Interviewer: What surface does this nanobody cover on its target, the putative pterin-4-alpha-carbinolamine dehydratase from Rhodospirillales? Here are the starting sequences.

Target: MTPQAPTMQELAGKTCEPCRGGIPPMDRAMASSYLVQVPGWALKEDPDRIERDFKFPDFVQAQAFANQVGDLCEAEGHHAEIRFGWGHCSVAFWTHKIRGLHENDFVMAAKVNGLAEAPSVPASVGTSPPPYVQGA

Nanobody: QVQLVESGGGLVQAGDSLRLSCAASGRINSAMAIGWFRQAPGKERERVASIRIIGGRTDYADSVKGRFTISRDNAKRTLYLQMNTLKPEDTAVYYCAAVNVLNKYYWGQGTQVTVSS

Predicted structure:
């Protein structure tokens, strides 16, 4: 019985674990099983990484997406290489300590897919009046 | 880094129209969505309408579909809610909100809308 990779929902719910190093990167079979769970991402070489290109109508929306990805990466402690220009944003993950792919890279890909797919604003929130909150 | 200030609330009669405004400052473009919520006494704060920053998809509560319209003026950094055919059930404090990618909400102070029969 071959273990199944976590689903995209399961990956998106995980927290990135610090990589201690000294372990081999995922082999191609394992990486391919994880890749099925994160639609739109592709394996790339030099370095071995996963990458997805996102399309937008203009520069302002590509920049907004890059900023959202950046905020997500900072919160998780696992950072992407991000490039954007007019109408596009490319996001890449790999784990430098092992010079290849780790589960964390796919956790992040699943979370980024969540940004690209319209996460719902909840239909209701609590009954207490909100505190005044200045934005970050 | 995001500040939201609502205006435009008031007392109106059933069937009237009202337009709410929300002036935004700070890093509004890194928010995931912005929108309007409302809260009547003793009830949960409910989403009225929202608009995604990327792509501009709008979502409405079923109770306001066809009557309310959310829109943005990016040049003025202002969010609007056009409320037509108001009903007494629309009486609430209306809040402008932004939500970031970590589901943290930034709220305005609220503006009272009261619809008399």
């Amino acid at each position: 019985m071959t273990p199944q990779a976590p689903t995209m929902q399961e990956l998106a719910g995980k927290t990135c674990e610090p990589c201690r190093g000294g372990i081999p990167p995922m082999d191609r079979a394992m990486a391919s099983s994880y890749l099925v769970q994160v639609p739109g991402w592709a394996l790339k070489e030099d370095p071995d990484r996963i990458e997805r290109d996102f399309k937008f109508p203009d520069f302002v929306q590509a920049q907004a997406f890059a900023n959202q990805v950046g905020d997500l990466c900072e919160a998780e402690g696992h950072h992407a290489e991000i490039r954007f220009g007019w109408g596009h944003c490319s996001v890449a993950f790999w784990t430098h300590k092992i010079r290849g792919l780790h589960e964390n890279d796919f956790v992040m890909a699943a979370k980024v897919n969540g940004l690209a797919e319209a996460p719902s604003v909840p239909a209701s929130v609590g009954t207490s009046p909100p505190p005044y909150v200045q934005g970050a | 880094q995001v500040q939201l200030v609502e205006s435009g609330g008031g007392l109106v009669q059933a069937g009237d129209s009202l337009r709410l405004s929300c002036a935004a400052s700070g890093r509004i473009n890194s928010a995931m969505a912005i929108g309007w919520f409302r809260q009547a006494p003793g009830k949960e704060r409910e989403r009225v309408a929202s608009i995604r920053i990327i792509g501009g998809r709008t979502d409405y509560a079923d109770s306001v579909k066809g009557r309310f319209t959310i829109s943005r003026d990016n040049a003025k950094r202002t969010l609007y809610l056009q409320m037509n055919t108001l009903k007494p059930e629309d009486t609430a404090v209306y809040y402008c909100a932004a939500v970031n990618v970590l589901n943290k909400y930034y709220w305005g102070q609220g503006t009272q809308v009261t619809v008399s029969s």

Designer: It covers a helical face and the extended stretch near the target's C terminus. The binder's CDR loops lie mainly against the helices, while its framework runs along that tail. All structures and effects here are computed rather than measured, with each effect judged by comparing predicted interfaces. Residues are numbered sequentially along each chain, without an antibody scheme.

Interviewer: The first round is S30H, in CDR1. What happens?

Designer: Predicted affinity is higher, and the swap is kept. Serine rests against the target's N67. Histidine retains that contact and also reaches D71, a helical turn away, forming a hydrogen bond. A longer polar side chain seems to suit this pair.

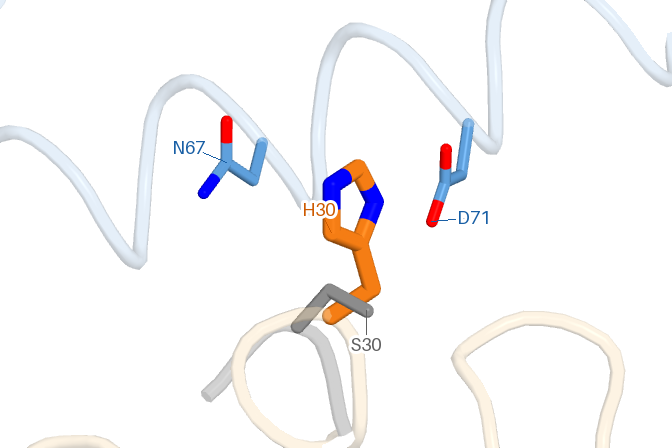
S30H beside target N67 and D71, with the old side chain gray, the new one orange and target residues blue. The close-ups each come from a single predicted structure, whose polar contacts are dashed; only those that persist from model to model count as bonds in the text.

Interviewer: Building on that, what about I54V in CDR2?

Designer: It gives higher predicted affinity too, and carries forward. Isoleucine contacts the target's F56, A64, F65 and Q68. Valine keeps the hydrophobic partners but leaves Q68, and the backbone of binder I53 gains a hydrogen bond to target Q61. The smaller side chain may let the loop settle more comfortably.

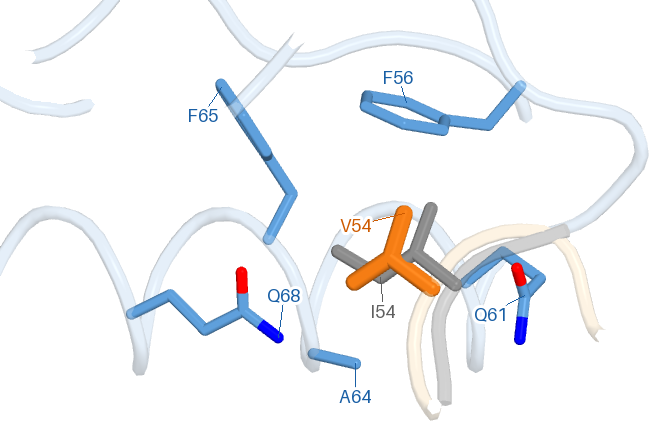
I54V with target F56, Q61, A64, F65 and Q68.

Interviewer: And D59S, also in CDR2?

Designer: Predicted affinity is lower than for the best design so far, so D59 stays. Aspartate only grazes the target's S120, and serine has no lasting contact. Lost reach or charge could matter, though such a faint contact explains little.

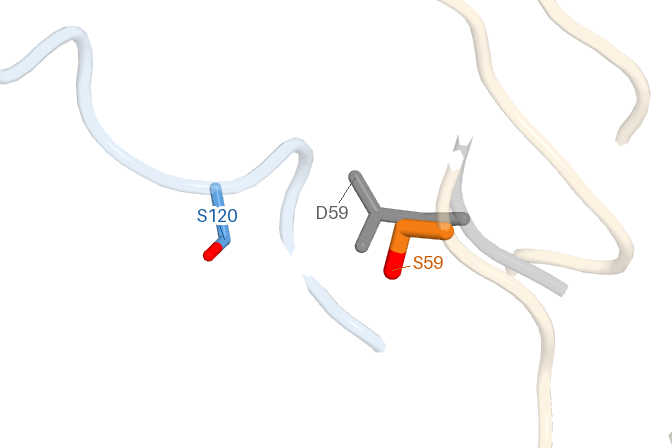
D59S near target S120.

Interviewer: How does R52D fare in that loop?

Designer: It comes out with far lower predicted affinity and is dropped. Arginine lies against the target's A118, whereas aspartate merely brushes A118 and P119. Binder Y105 picks up target P122, which does not compensate. A short acid probably fills this space poorly.

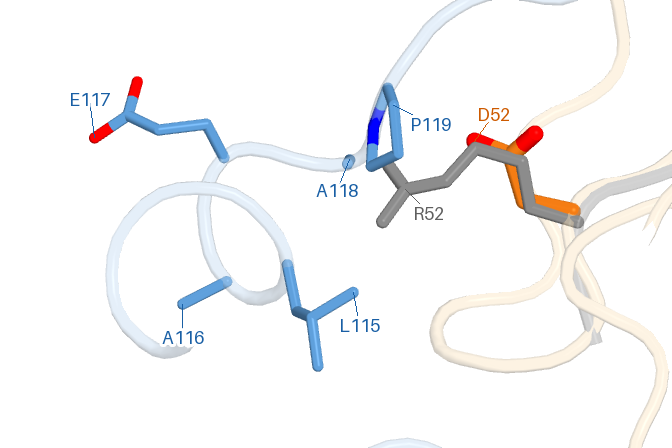
R52D beside the target stretch from L115 to P119.

Interviewer: Back in CDR1, what does H30Y do?

Designer: Predicted affinity is much lower, so histidine remains. Tyrosine still meets the target's N67 but loses both the packing and the hydrogen bond with D71, suggesting that the bigger ring cannot engage both. Elsewhere, binder Y105 gains target V125, and binder E44 stops packing against target S124.

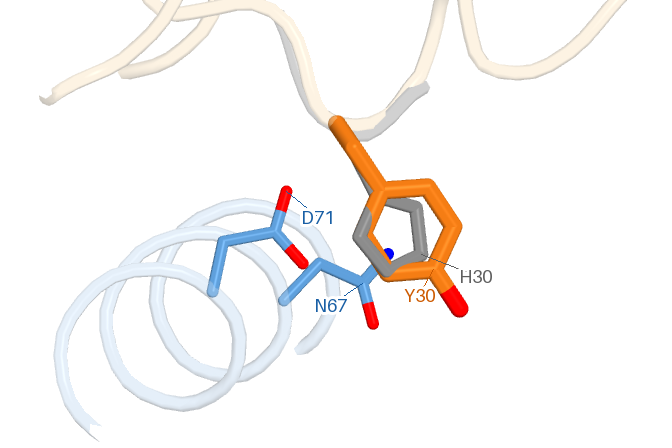
H30Y with target N67 and D71.

Interviewer: What about V101L in CDR3?

Designer: That swap is rejected, with far lower predicted affinity. Valine nestles among the target's Q68, D71, L72 and L115. With leucine, the binder cannot be placed reliably, so the new contacts are unknown. The site may be too snug for the longer side chain.

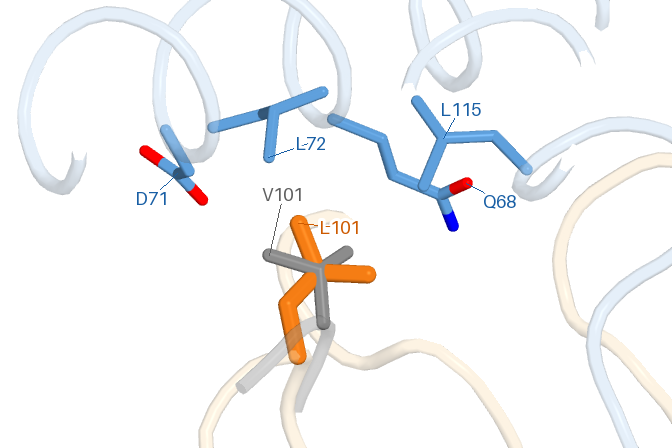
V101L with target Q68, D71, L72 and L115.

Interviewer: How does the round with H30T go?

Designer: Predicted affinity is far lower, and H30 stays. Threonine keeps the contact and hydrogen bond with target D71 but gives up N67, the reverse of tyrosine. Together with the original serine, these variants suggest that histidine's advantage is spanning both target residues.

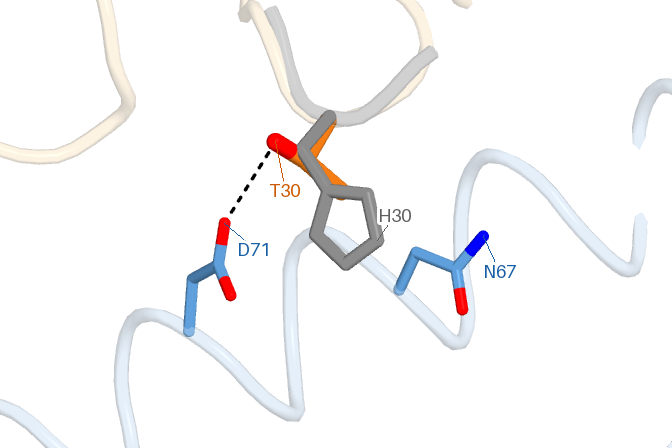
H30T with target N67 and D71.

Interviewer: And next door, A31R?

Designer: Much lower predicted affinity rules it out. Alanine hydrogen-bonds through its backbone to the target's Q68. The arginine variant has no trustworthy placement, so I can only infer that a long, charged side chain crowds a spot where the binder's backbone approaches the helix.

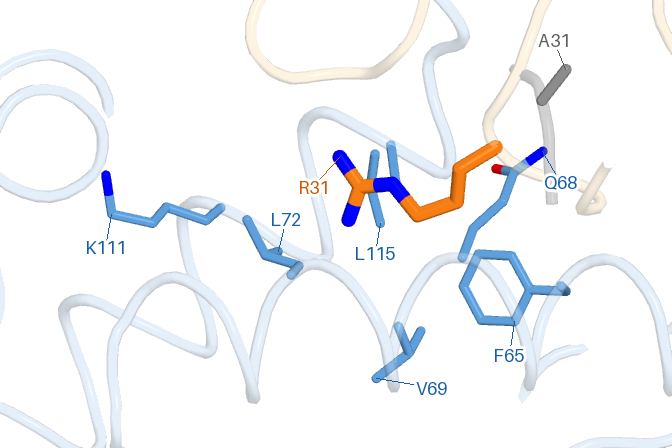
A31R laid onto the earlier design's pose, with target F65, Q68, V69, L72, K111 and L115.

Interviewer: What comes of M32Y, also in CDR1?

Designer: Predicted affinity is higher, making this, with H30 and V54, the best design so far. Just before the swap, methionine only skims the target's Q68 and L115. Tyrosine lies against L115, A118 and P119 and hydrogen-bonds to the P119 backbone, while binder Y105 gains target V125. A ring tipped with a hydroxyl plausibly suits this mix of nonpolar side chains and exposed backbone.

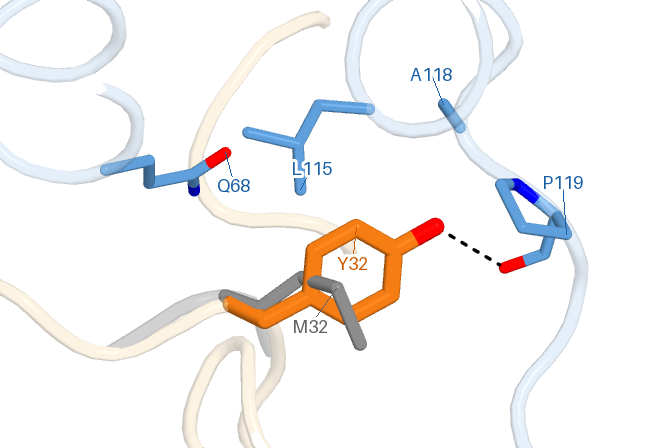
M32Y with target Q68, L115, A118 and P119.

Interviewer: And I34M, further along CDR1?

Designer: It has lower predicted affinity and is left out. Neither side chain makes steady contact with the target, so the interface contacts offer no explanation. An effect on the nanobody's own packing is possible.

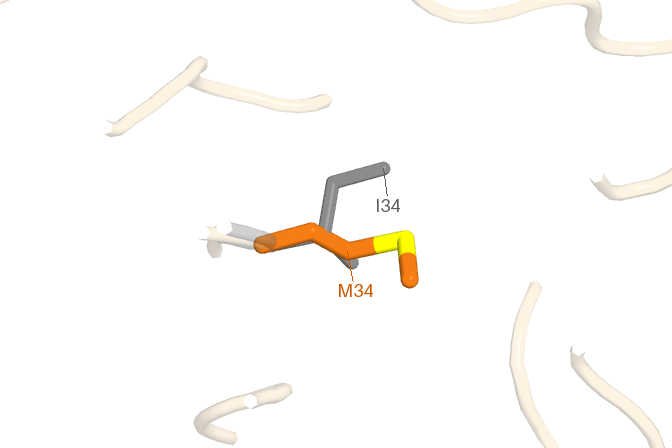
I34M, with no target residue close enough to be drawn.

Interviewer: What does R57D do in CDR2?

Designer: Predicted affinity is essentially unchanged, and R57 is retained. Arginine lightly touches the target's A118 and S120, while aspartate has no regular partner. The swap also removes a hydrogen bond that binder D59 makes to target S120 in the best design so far. Neither that bond nor the positive charge appears essential.

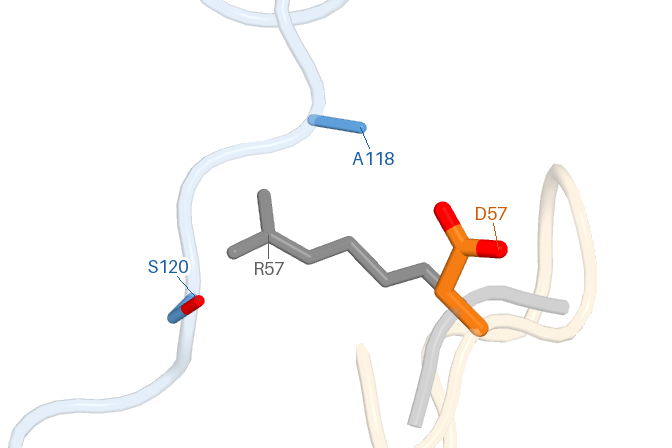
R57D near target A118 and S120.

Interviewer: How about D59T?

Designer: Here predicted affinity is far lower, so aspartate stays. Its hydrogen bond to target S120 gives way to a glancing touch, and binder Y105 loses target V125. Serine and threonine both fall short, which suggests a preference for the carboxylate. The hydrogen bond alone is an unlikely explanation, since the previous round loses it without evident cost.

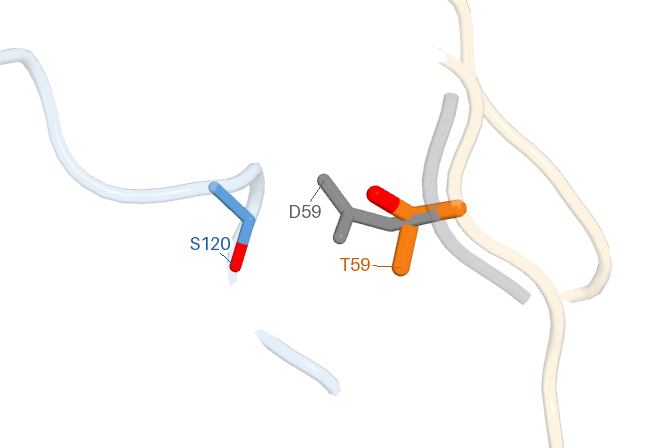
D59T near target S120.

Interviewer: What happens with R52Y?

Designer: Predicted affinity holds about level, and the swap is not adopted. Arginine now hydrogen-bonds to the backbone of target P119. Tyrosine instead rests on S120 and bonds to the V121 backbone. Binder Y32 also gains target V121, and binder R57 bonds to the backbone of target A118. Given the aspartate result, this position seems to need reach and a hydrogen-bond donor more than a positive charge.

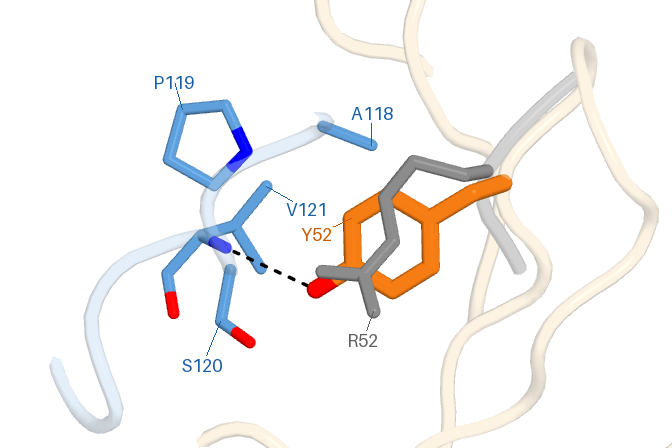
R52Y with target A118, P119, S120 and V121.

Interviewer: And G55K, in the same loop?

Designer: Predicted affinity ends up much lower, so glycine is kept. The backbone hydrogen bond to target Q61 survives, while binder D59 loses its bond to target S120. Those contacts hardly explain so large an effect. Glycine may allow a turn that lysine strains.

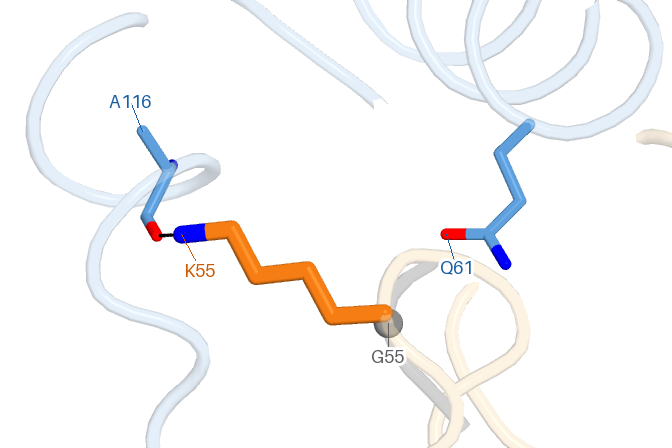
G55K with target Q61 and A116.

Interviewer: What does R57Y give?

Designer: Far lower predicted affinity, and it is discarded. Tyrosine loses arginine's faint contacts with target A118 and S120, but so does the tolerated aspartate. The difference may lie in the ring disturbing its neighbors. Binder Y32 loses its bond to the target's P119 backbone, binder R52 gains one to the target's L115 backbone, and binder Y105 leaves target V125.

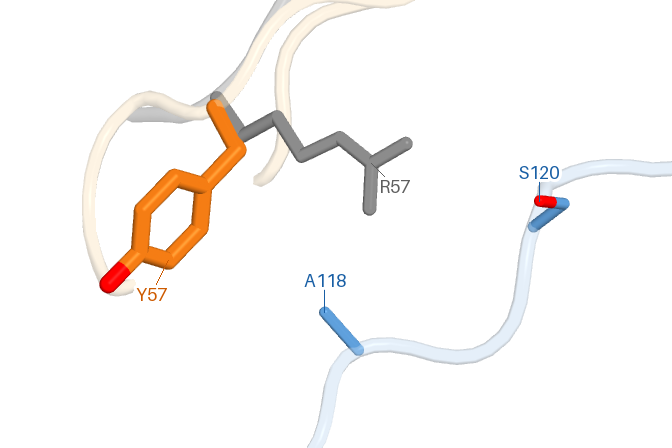
R57Y near target A118 and S120.

Interviewer: In CDR1, how does Y32V compare?

Designer: Its predicted affinity is much lower, so tyrosine stays. Valine contacts only target Q68, giving up L115, A118, P119 and the backbone hydrogen bond, and binder Y105 again loses target V125. Like methionine, valine lacks the broad ring and hydroxyl that seem to fit here.

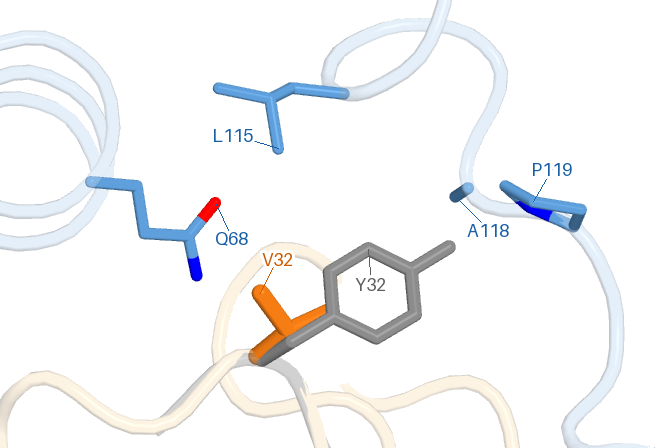
Y32V with target Q68, L115, A118 and P119.

Interviewer: And S50G, at the start of CDR2?

Designer: Predicted affinity is far lower, and serine remains. Serine just brushes target V121, and glycine just brushes S120 and V121, but the surroundings shift. Binder Y32 stops packing against target P119 and gains bonds to the L115 and A118 backbones, while binder A33 meets target S120. In the framework, E44 loses its hydrogen bond to target S124, and R45 its backbone pairing with target V125. Serine may help keep the tail aligned.

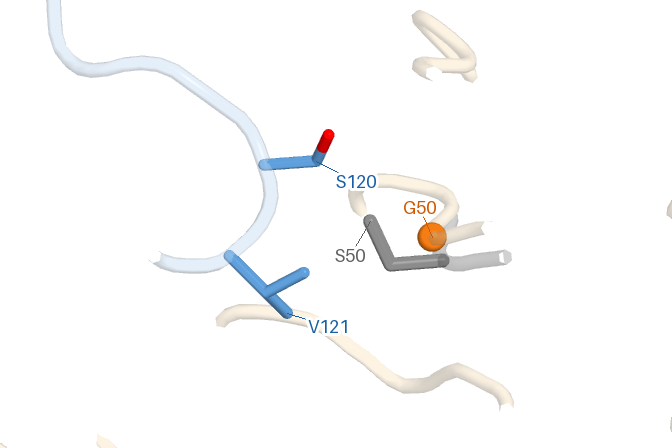
S50G near target S120 and V121.

Interviewer: Which design is best overall?

Designer: The one carrying S30H, M32Y and I54V, whose predicted affinity is far higher than the starting design's and whose interface is modelled with confidence.

Its sequence: QVQLVESGGGLVQAGDSLRLSCAASGRINHAYAIGWFRQAPGKERERVASIRIVGGRTDYADSVKGRFTISRDNAKRTLYLQMNTLKPEDTAVYYCAAVNVLNKYYWGQGTQVTVSS

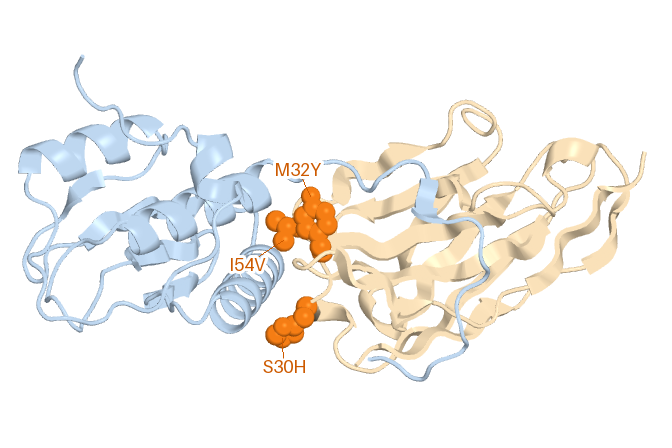
The final complex, with the target pale blue, the binder pale orange and the side chains changed by S30H, M32Y and I54V as orange spheres.

Interviewer: So what does this target want from a binder?

Designer: On the helices, the predictions favor a close fit: histidine at binder position 30 to span target N67 and D71, and compact valines at 54 and 101 against hydrophobic patches. Where the tail begins, they favor tyrosine at 32 to cover target L115, A118 and P119, a long hydrogen-bond donor at 52, and aspartate at 59.

Along the tail, binder R45 and R47 pair backbone to backbone with the target, while the binder's aromatic F37, Y95, Y105 and W107 cover target V125 and P130. No swap tests those positions directly.

The predictions argue against extra bulk at binder positions 31, 55 and 101, tyrosine at 57, a short acid at 52, valine at 32, methionine at 34 and glycine at 50. Even a residue that scarcely meets the target can matter, probably by positioning those that do.